The starting design was a nanobody directed at a DUF86 domain-containing protein from Methanosarcinales, and it sat across a largely acidic, helical face.

Target: MEIDQDVIESKLDIIERNLEFLDEFEYTDSEEFLGSYRGVQAAKYSLLEITECCIDIASHIIAVKSMGRAEEYRGMFHLLGEKGVIEKDLAERLGDLAGFRNLLVHRYGDVDNAVVLEMIQSELADVVEFERAVVRFVDRGQ

Starting design: QVQLVESGGGLVQAEGSLRLSCLVSGDISDVLRIGWYRQAPGKQREFVARIYVWLPPRYADSVRGRFTISKDNSKKTLYLQMGSLQPEDTAVYYCRLSDRSSYWGQGTQVTVSS

Backbone model:
Amino acid sequence: MEIDQDVIESKLDIIERNLEFLDEFEYTDSEEFLGSYRGVQAAKYSLLEITECCIDIASHIIAVKSMGRAEEYRGMFHLLGEKGVIEKDLAERLGDLAGFRNLLVHRYGDVDNAVVLEMIQSELADVVEFERAVVRFVDRGQ
Amino acid sequence: QVQLVESGGGLVQAEGSLRLSCLVSGDISDVLRIGWYRQAPGKQREFVARIYVWLPPRYADSVRGRFTISKDNSKKTLYLQMGSLQPEDTAVYYCRLSDRSSYWGQGTQVTVSS
């Protein structure tokens, strides 16, 4: 089976739109962020959309390339690391992002909003690195 | 720091053409994504066209078939060839480069008169 390039690019576009939105928080201090309920809620949802798109891309690649089974989202990124789609250290960091996504989905009220800001300001580089690895994989699989 | 400088905007009649340029201060051959956005007065900035590295260009539905994005890596320049221009294409056009860091140009005005 072949990678559906339209599916991949659709997810990349959603990631890009949310990364563009989150750029407004790049230099926001913690007090300003925490004082904006609307900003906090929007940022949390944008992070959720980004992490969902990363998971969707991983799931698509695993299924289409018959790479095996993953029991949880973290295992999906580990499997991509084992199969050489992404670097193994990136796979570990994306696994941590998947853990944070689970908190957003299942423990929304328990999420420390200062950690949300930290994720925006320091951890989104891993998403960009993932996007680059995916683009390279799609290109070479053609 | 990467700098982006747009040029080529101006006043043009409906159905006319323009070519926008974006000169980049750094290498663009391996940039993850580079593209064009636009903002009409009183509206939010919107996507126009984008190149993901090595992949075919993508376009907003409103410009598909009328606009063509391309880049010349040796000249460090991104282009937007705009054809069949309509009054609703009137906007400030911005170049964006997004990789590990995101950069915007200052924009170039395009005005399409009827």

Numbering runs sequentially along each chain, not by an antibody scheme. In CDR1, R33 formed salt bridges with target E16 and E131. In CDR2, Y52 lay against target L12 and hydrogen-bonded to D13, while W54 and L55 rested on target V135. In CDR3, R96 paired with target E16 and D23, and D99 with target R132.

All structures and binding outcomes here are predictions, with no affinity measurements behind them. Each candidate was made from, and compared with, the best design so far, called the incumbent.

## Candidate 1

L32R, V53I, L55I and P56G together ranked far worse. L32 had rested against target E131 and R132, and L55 against target E9 and V135. Arginine beside target R132 may have been repelled, but the candidate could not be placed reliably, so the cause stayed open.

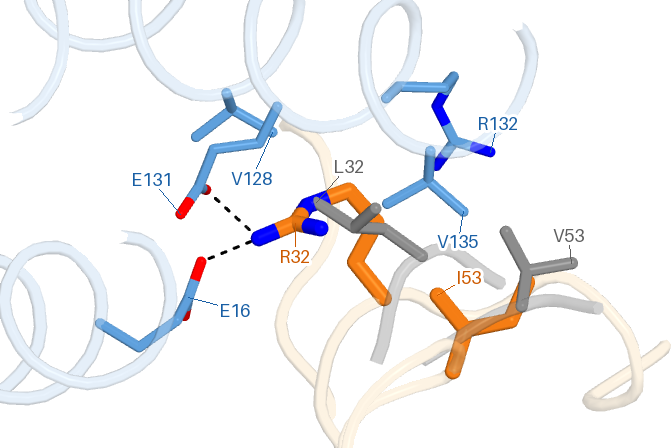
L32R and V53I near target E131, R132 and V135, with old side chains gray, new ones orange and target residues blue. These views use one predicted model apiece and draw its polar contacts as dashes; the description keeps to bonds found in a majority of the models.

## Candidate 2

With R33Y, L55F and S102R, the design came out far behind in the prediction. The edits removed the charge behind R33's salt bridges and replaced a serine hydrogen-bonded to target D23. No dependable binding geometry emerged to show which mattered.

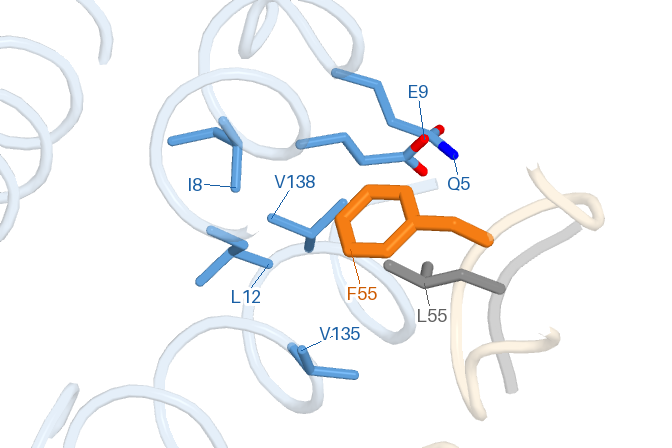
L55F, overlaid on the earlier pose, near target I8, E9 and V135.

## Candidate 3

R33V, Y52R, L55M and S98A were expected to reduce affinity. R52 formed salt bridges with target E9, D13 and E16, and M55 kept leucine's contacts. However, V33 only grazed target E16, and both R33 and R96 lost their pairing with it. The new charge apparently did not compensate.

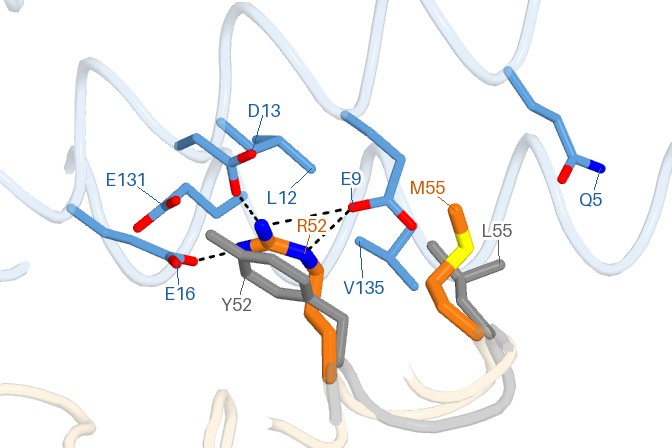
Y52R and L55M near target E9, L12, D13, E16 and V135.

## Candidate 4

The combination of D30W, V53Q and R96H was far inferior by the score, and its placement was uncertain. Histidine, shorter and mostly neutral, was probably a poor substitute for an arginine bridging target E16 and D23, though the other edits could also have contributed.

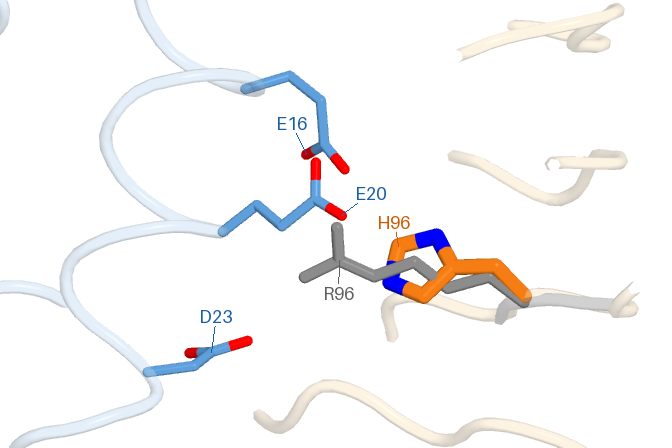
R96H, overlaid on the earlier pose, near target E16, E20 and D23.

## Candidate 5

D30S, Y52N and P56M were expected to hurt greatly. Asparagine may have been too short to cover target L12 as tyrosine had, but without a trustworthy pose this could not be checked. The starting design remained the incumbent.

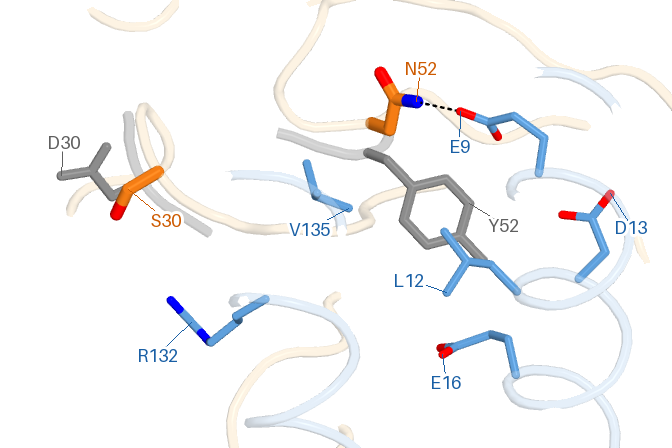
Y52N and D30S near target L12, D13 and R132.

## Candidate 6

V53L, W54L and L55F ranked better, and all were carried forward. Where V53 had only brushed target V135, L53 packed against R132, V135 and R136. L54 kept target R136 and D139, while F55 extended its predecessor's reach to target Q5, I8 and V138. Binder D30 also gained a salt bridge with target R136. Fuller coverage of this partly hydrophobic patch plausibly explained the gain, which belonged to the edits jointly.

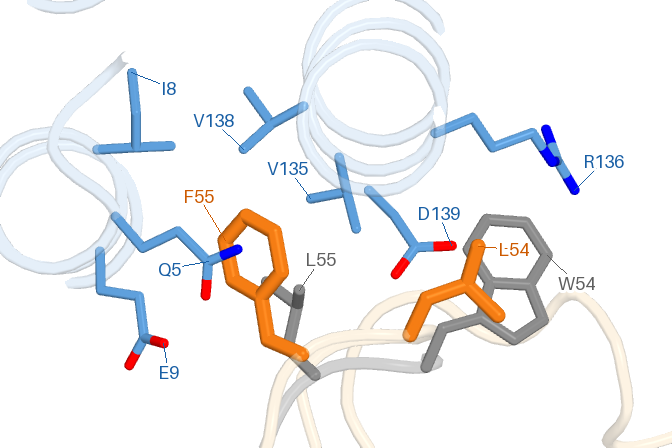
L55F and W54L near target I8, V135, V138 and D139.

## Candidate 7

Y52N alone came out behind in the prediction. Tyrosine had packed against target E9, L12 and D13 and hydrogen-bonded to D13, whereas asparagine barely reached E9. Neighboring L53 also lost target R132 and R136. A short polar side chain seemed unable to fill this site.

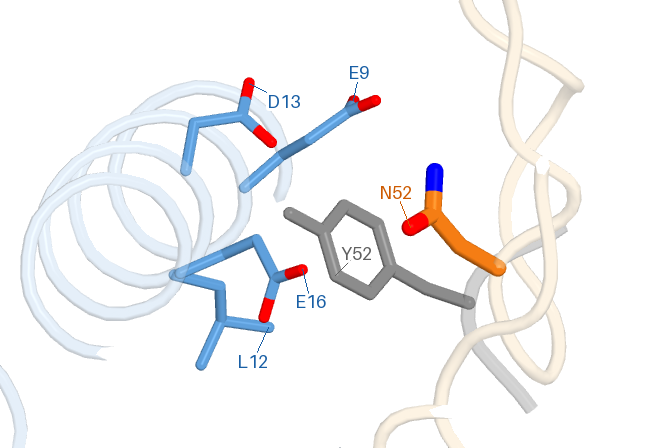
Y52N near target E9, L12 and D13.

## Candidate 8

L54G, F55L and R58K left the ranking about level, and the incumbent stayed. G54 gave up nearly all its packing, L55 lost target Q5 and I8, and K58 kept the salt bridge to target E9 but not D6. The contacts did not explain why these losses cost so little.

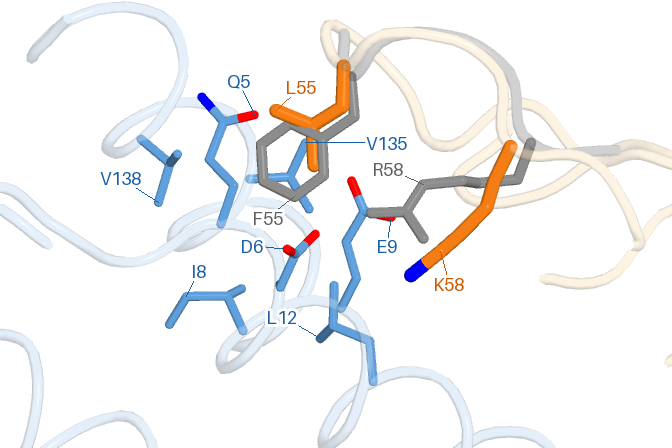
F55L and R58K near target Q5, D6, I8 and E9.

## Candidate 9

The single edit L53N was expected to reduce affinity sharply. Asparagine kept target V135 and added a hydrogen bond to D139, but lost R132 and R136. Leucine probably suited the site because it could lie against both the valine and the aliphatic stems of those arginines.

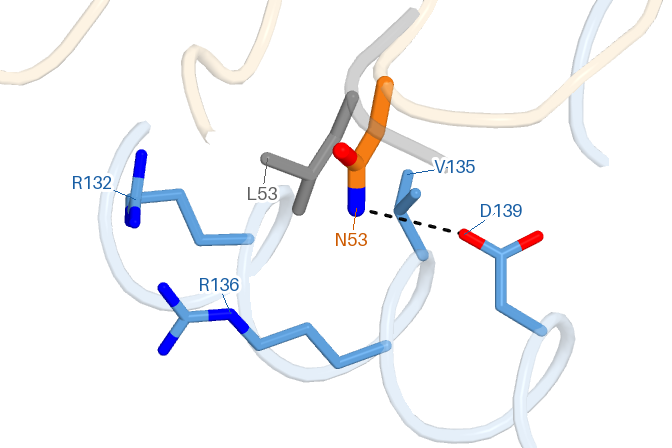
L53N near target R132, V135, R136 and D139.

## Candidate 10

R33S, Y52K, L54I and S101R ranked far worse. The edits removed both R33's charge near target E16 and E131 and Y52's ring against target L12. The resulting complex was too uncertain to assign a cause.

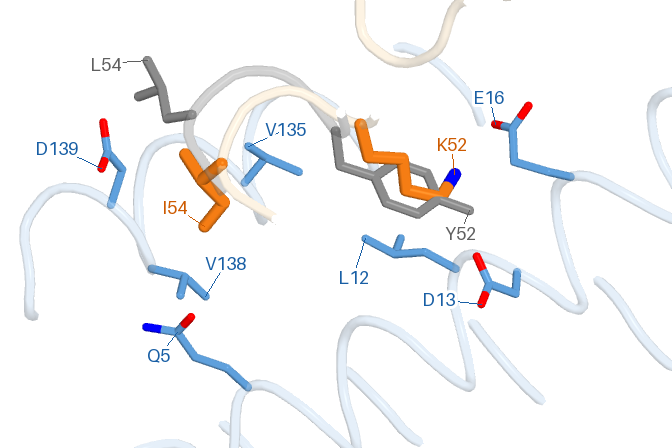
Y52K and L54I near target L12, D13, V135 and D139.

## Candidate 11

A candidate carrying R33L, Y52F, L54I and S101N was much inferior by the score. L33 still touched target E16 but could form no salt bridges, and R96 lost its bridge to that residue. F52 covered target L12 without bonding to D13. I54 kept leucine's contacts, and N101 gained a hydrogen bond to target E26. The polar losses may have outweighed the gains in this combination.

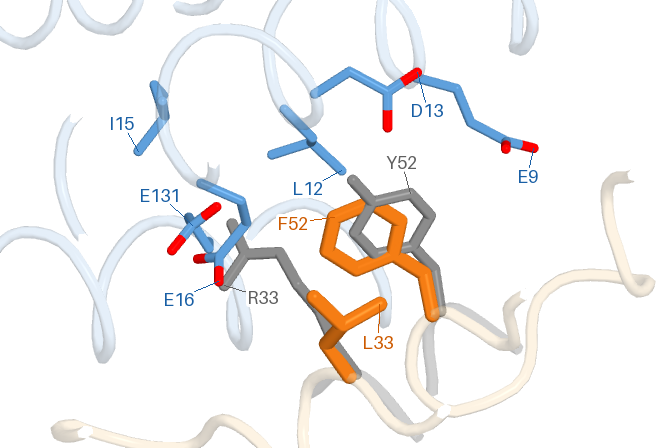
Y52F and R33L near target L12, D13, E16 and E131.

## Candidate 12

F55L, R58K and S98L were expected to hurt. L55 again lost target Q5 and I8, K58 paired with target D13 instead of D6 and E9, and L98 packed against target E16. Since the first two edits had been tolerated in candidate 8, their effect may have depended on the accompanying changes.

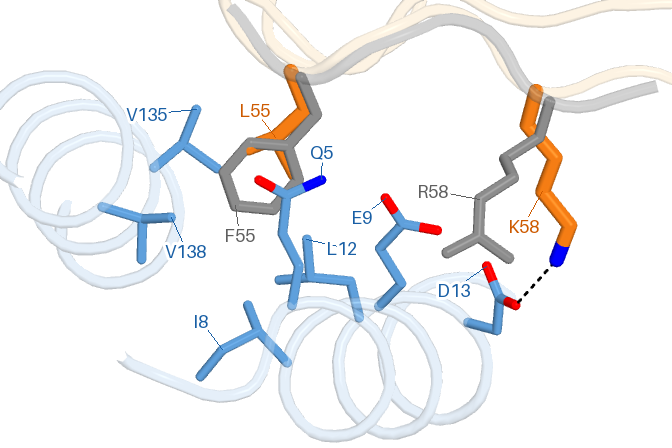
F55L and R58K near target Q5, I8, E9 and D13.

## Candidate 13

S102R by itself was expected to enhance affinity, and it joined the incumbent. In CDR3, serine had only skimmed target D23. Arginine formed a salt bridge with it and packed against target L19, although binder R100 lost its own bridge to D23. A long stem with a positive tip appeared to suit this pairing of hydrophobic and acidic residues.

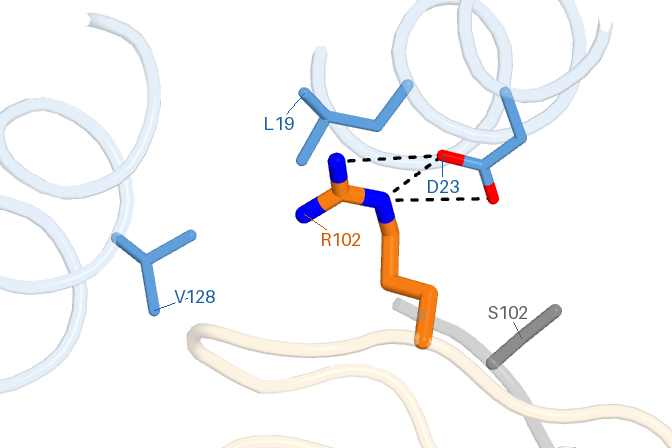
S102R near target L19, D23 and V128.

## Candidate 14

With R33K, Y52F, L54F and F55S, the design ranked far worse and had no reliable pose. F52 lacked tyrosine's hydrogen-bonding hydroxyl, and S55 was probably too small to cover target I8, V135 and V138. Neither effect could be separated from the other edits.

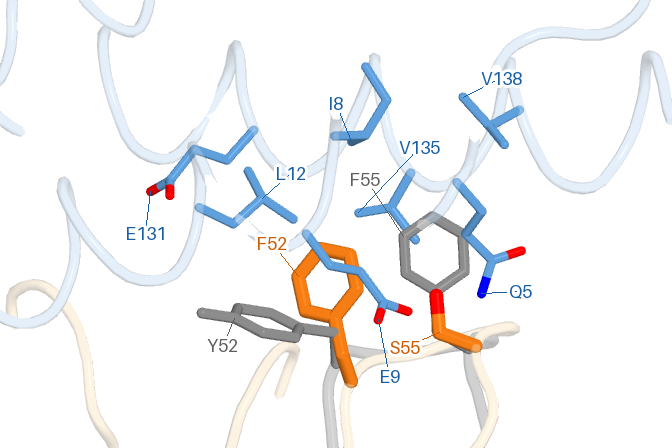
Y52F and F55S, overlaid on the earlier pose, near target I8, L12, V135 and V138.

## Candidate 15

R33Y, Y52L, S98L and S101G came out ahead in the prediction and were all retained. Y33 kept the packing on target E16 without the salt bridges, and L98 replaced a hydrogen bond to E16 with packing. L52 held target L12 without tyrosine's hydrogen bonds, and G101 made no lasting contact. Framework Y37 and R45 gained target E20, while F55 lost target V135 and V138. Closer packing around E16 and E20 may have offset the lost polar bonds, but no edit was tested alone.

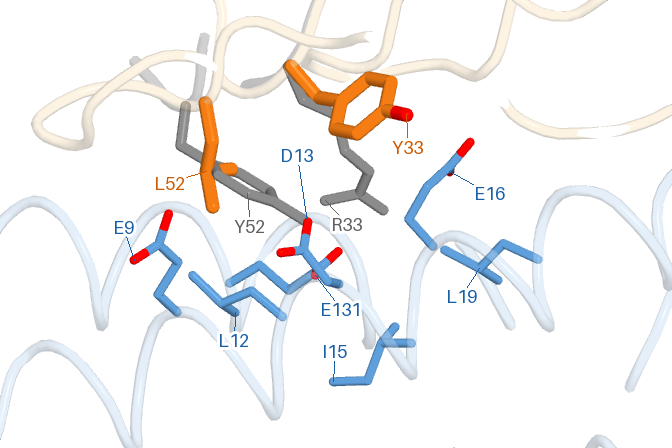
Y52L and R33Y near target L12, D13, E16 and E131.

## The final design

Candidate 15 was the best overall. It ranked far better than the start, with a confidently predicted interface, and carried R33Y, Y52L, V53L, W54L, L55F, S98L, S101G and S102R. These included every edit of candidate 2, which had ranked far worse, so context evidently mattered.

Final design: QVQLVESGGGLVQAEGSLRLSCLVSGDISDVLYIGWYRQAPGKQREFVARILLLFPPRYADSVRGRFTISKDNSKKTLYLQMGSLQPEDTAVYYCRLLDRGRYWGQGTQVTVSS

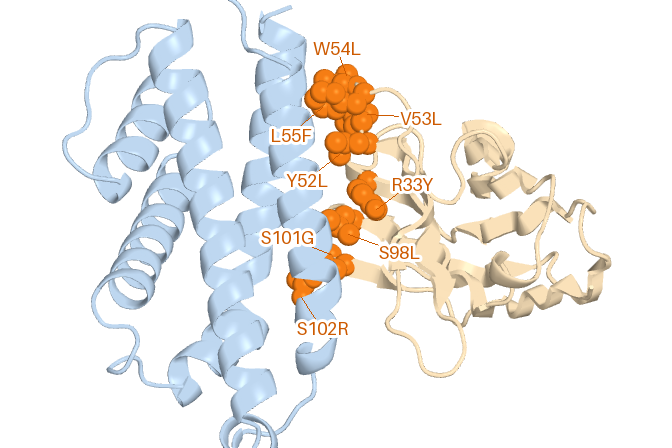
The final complex, with the target pale blue, the binder pale orange and side chains differing from the start as orange spheres.

## What the target wants

The predictions favored hydrophobic CDR2 side chains supported by arginines facing the target's acids. The clearest single-edit evidence supported leucine at binder position 53, against target V135, and arginine at 102, against target L19 and D23. Position 52 needed to reach target L12, as tyrosine or leucine did, though that contact alone did not ensure a good ranking. F55 covered target Q5, I8 and E9, while position 54 appeared more tolerant.

The best-ranked design also kept R50 and R58 opposite target E9 and D13, R96 opposite target E16 and D23, and D99 opposite target R132. Its Y33 and L98 packed against target E16, and its framework engaged target R17 and E20.

The predictions argued against asparagine at 52 or 53, and against assuming that a new salt bridge or hydrogen bond would repay the contacts given up for it.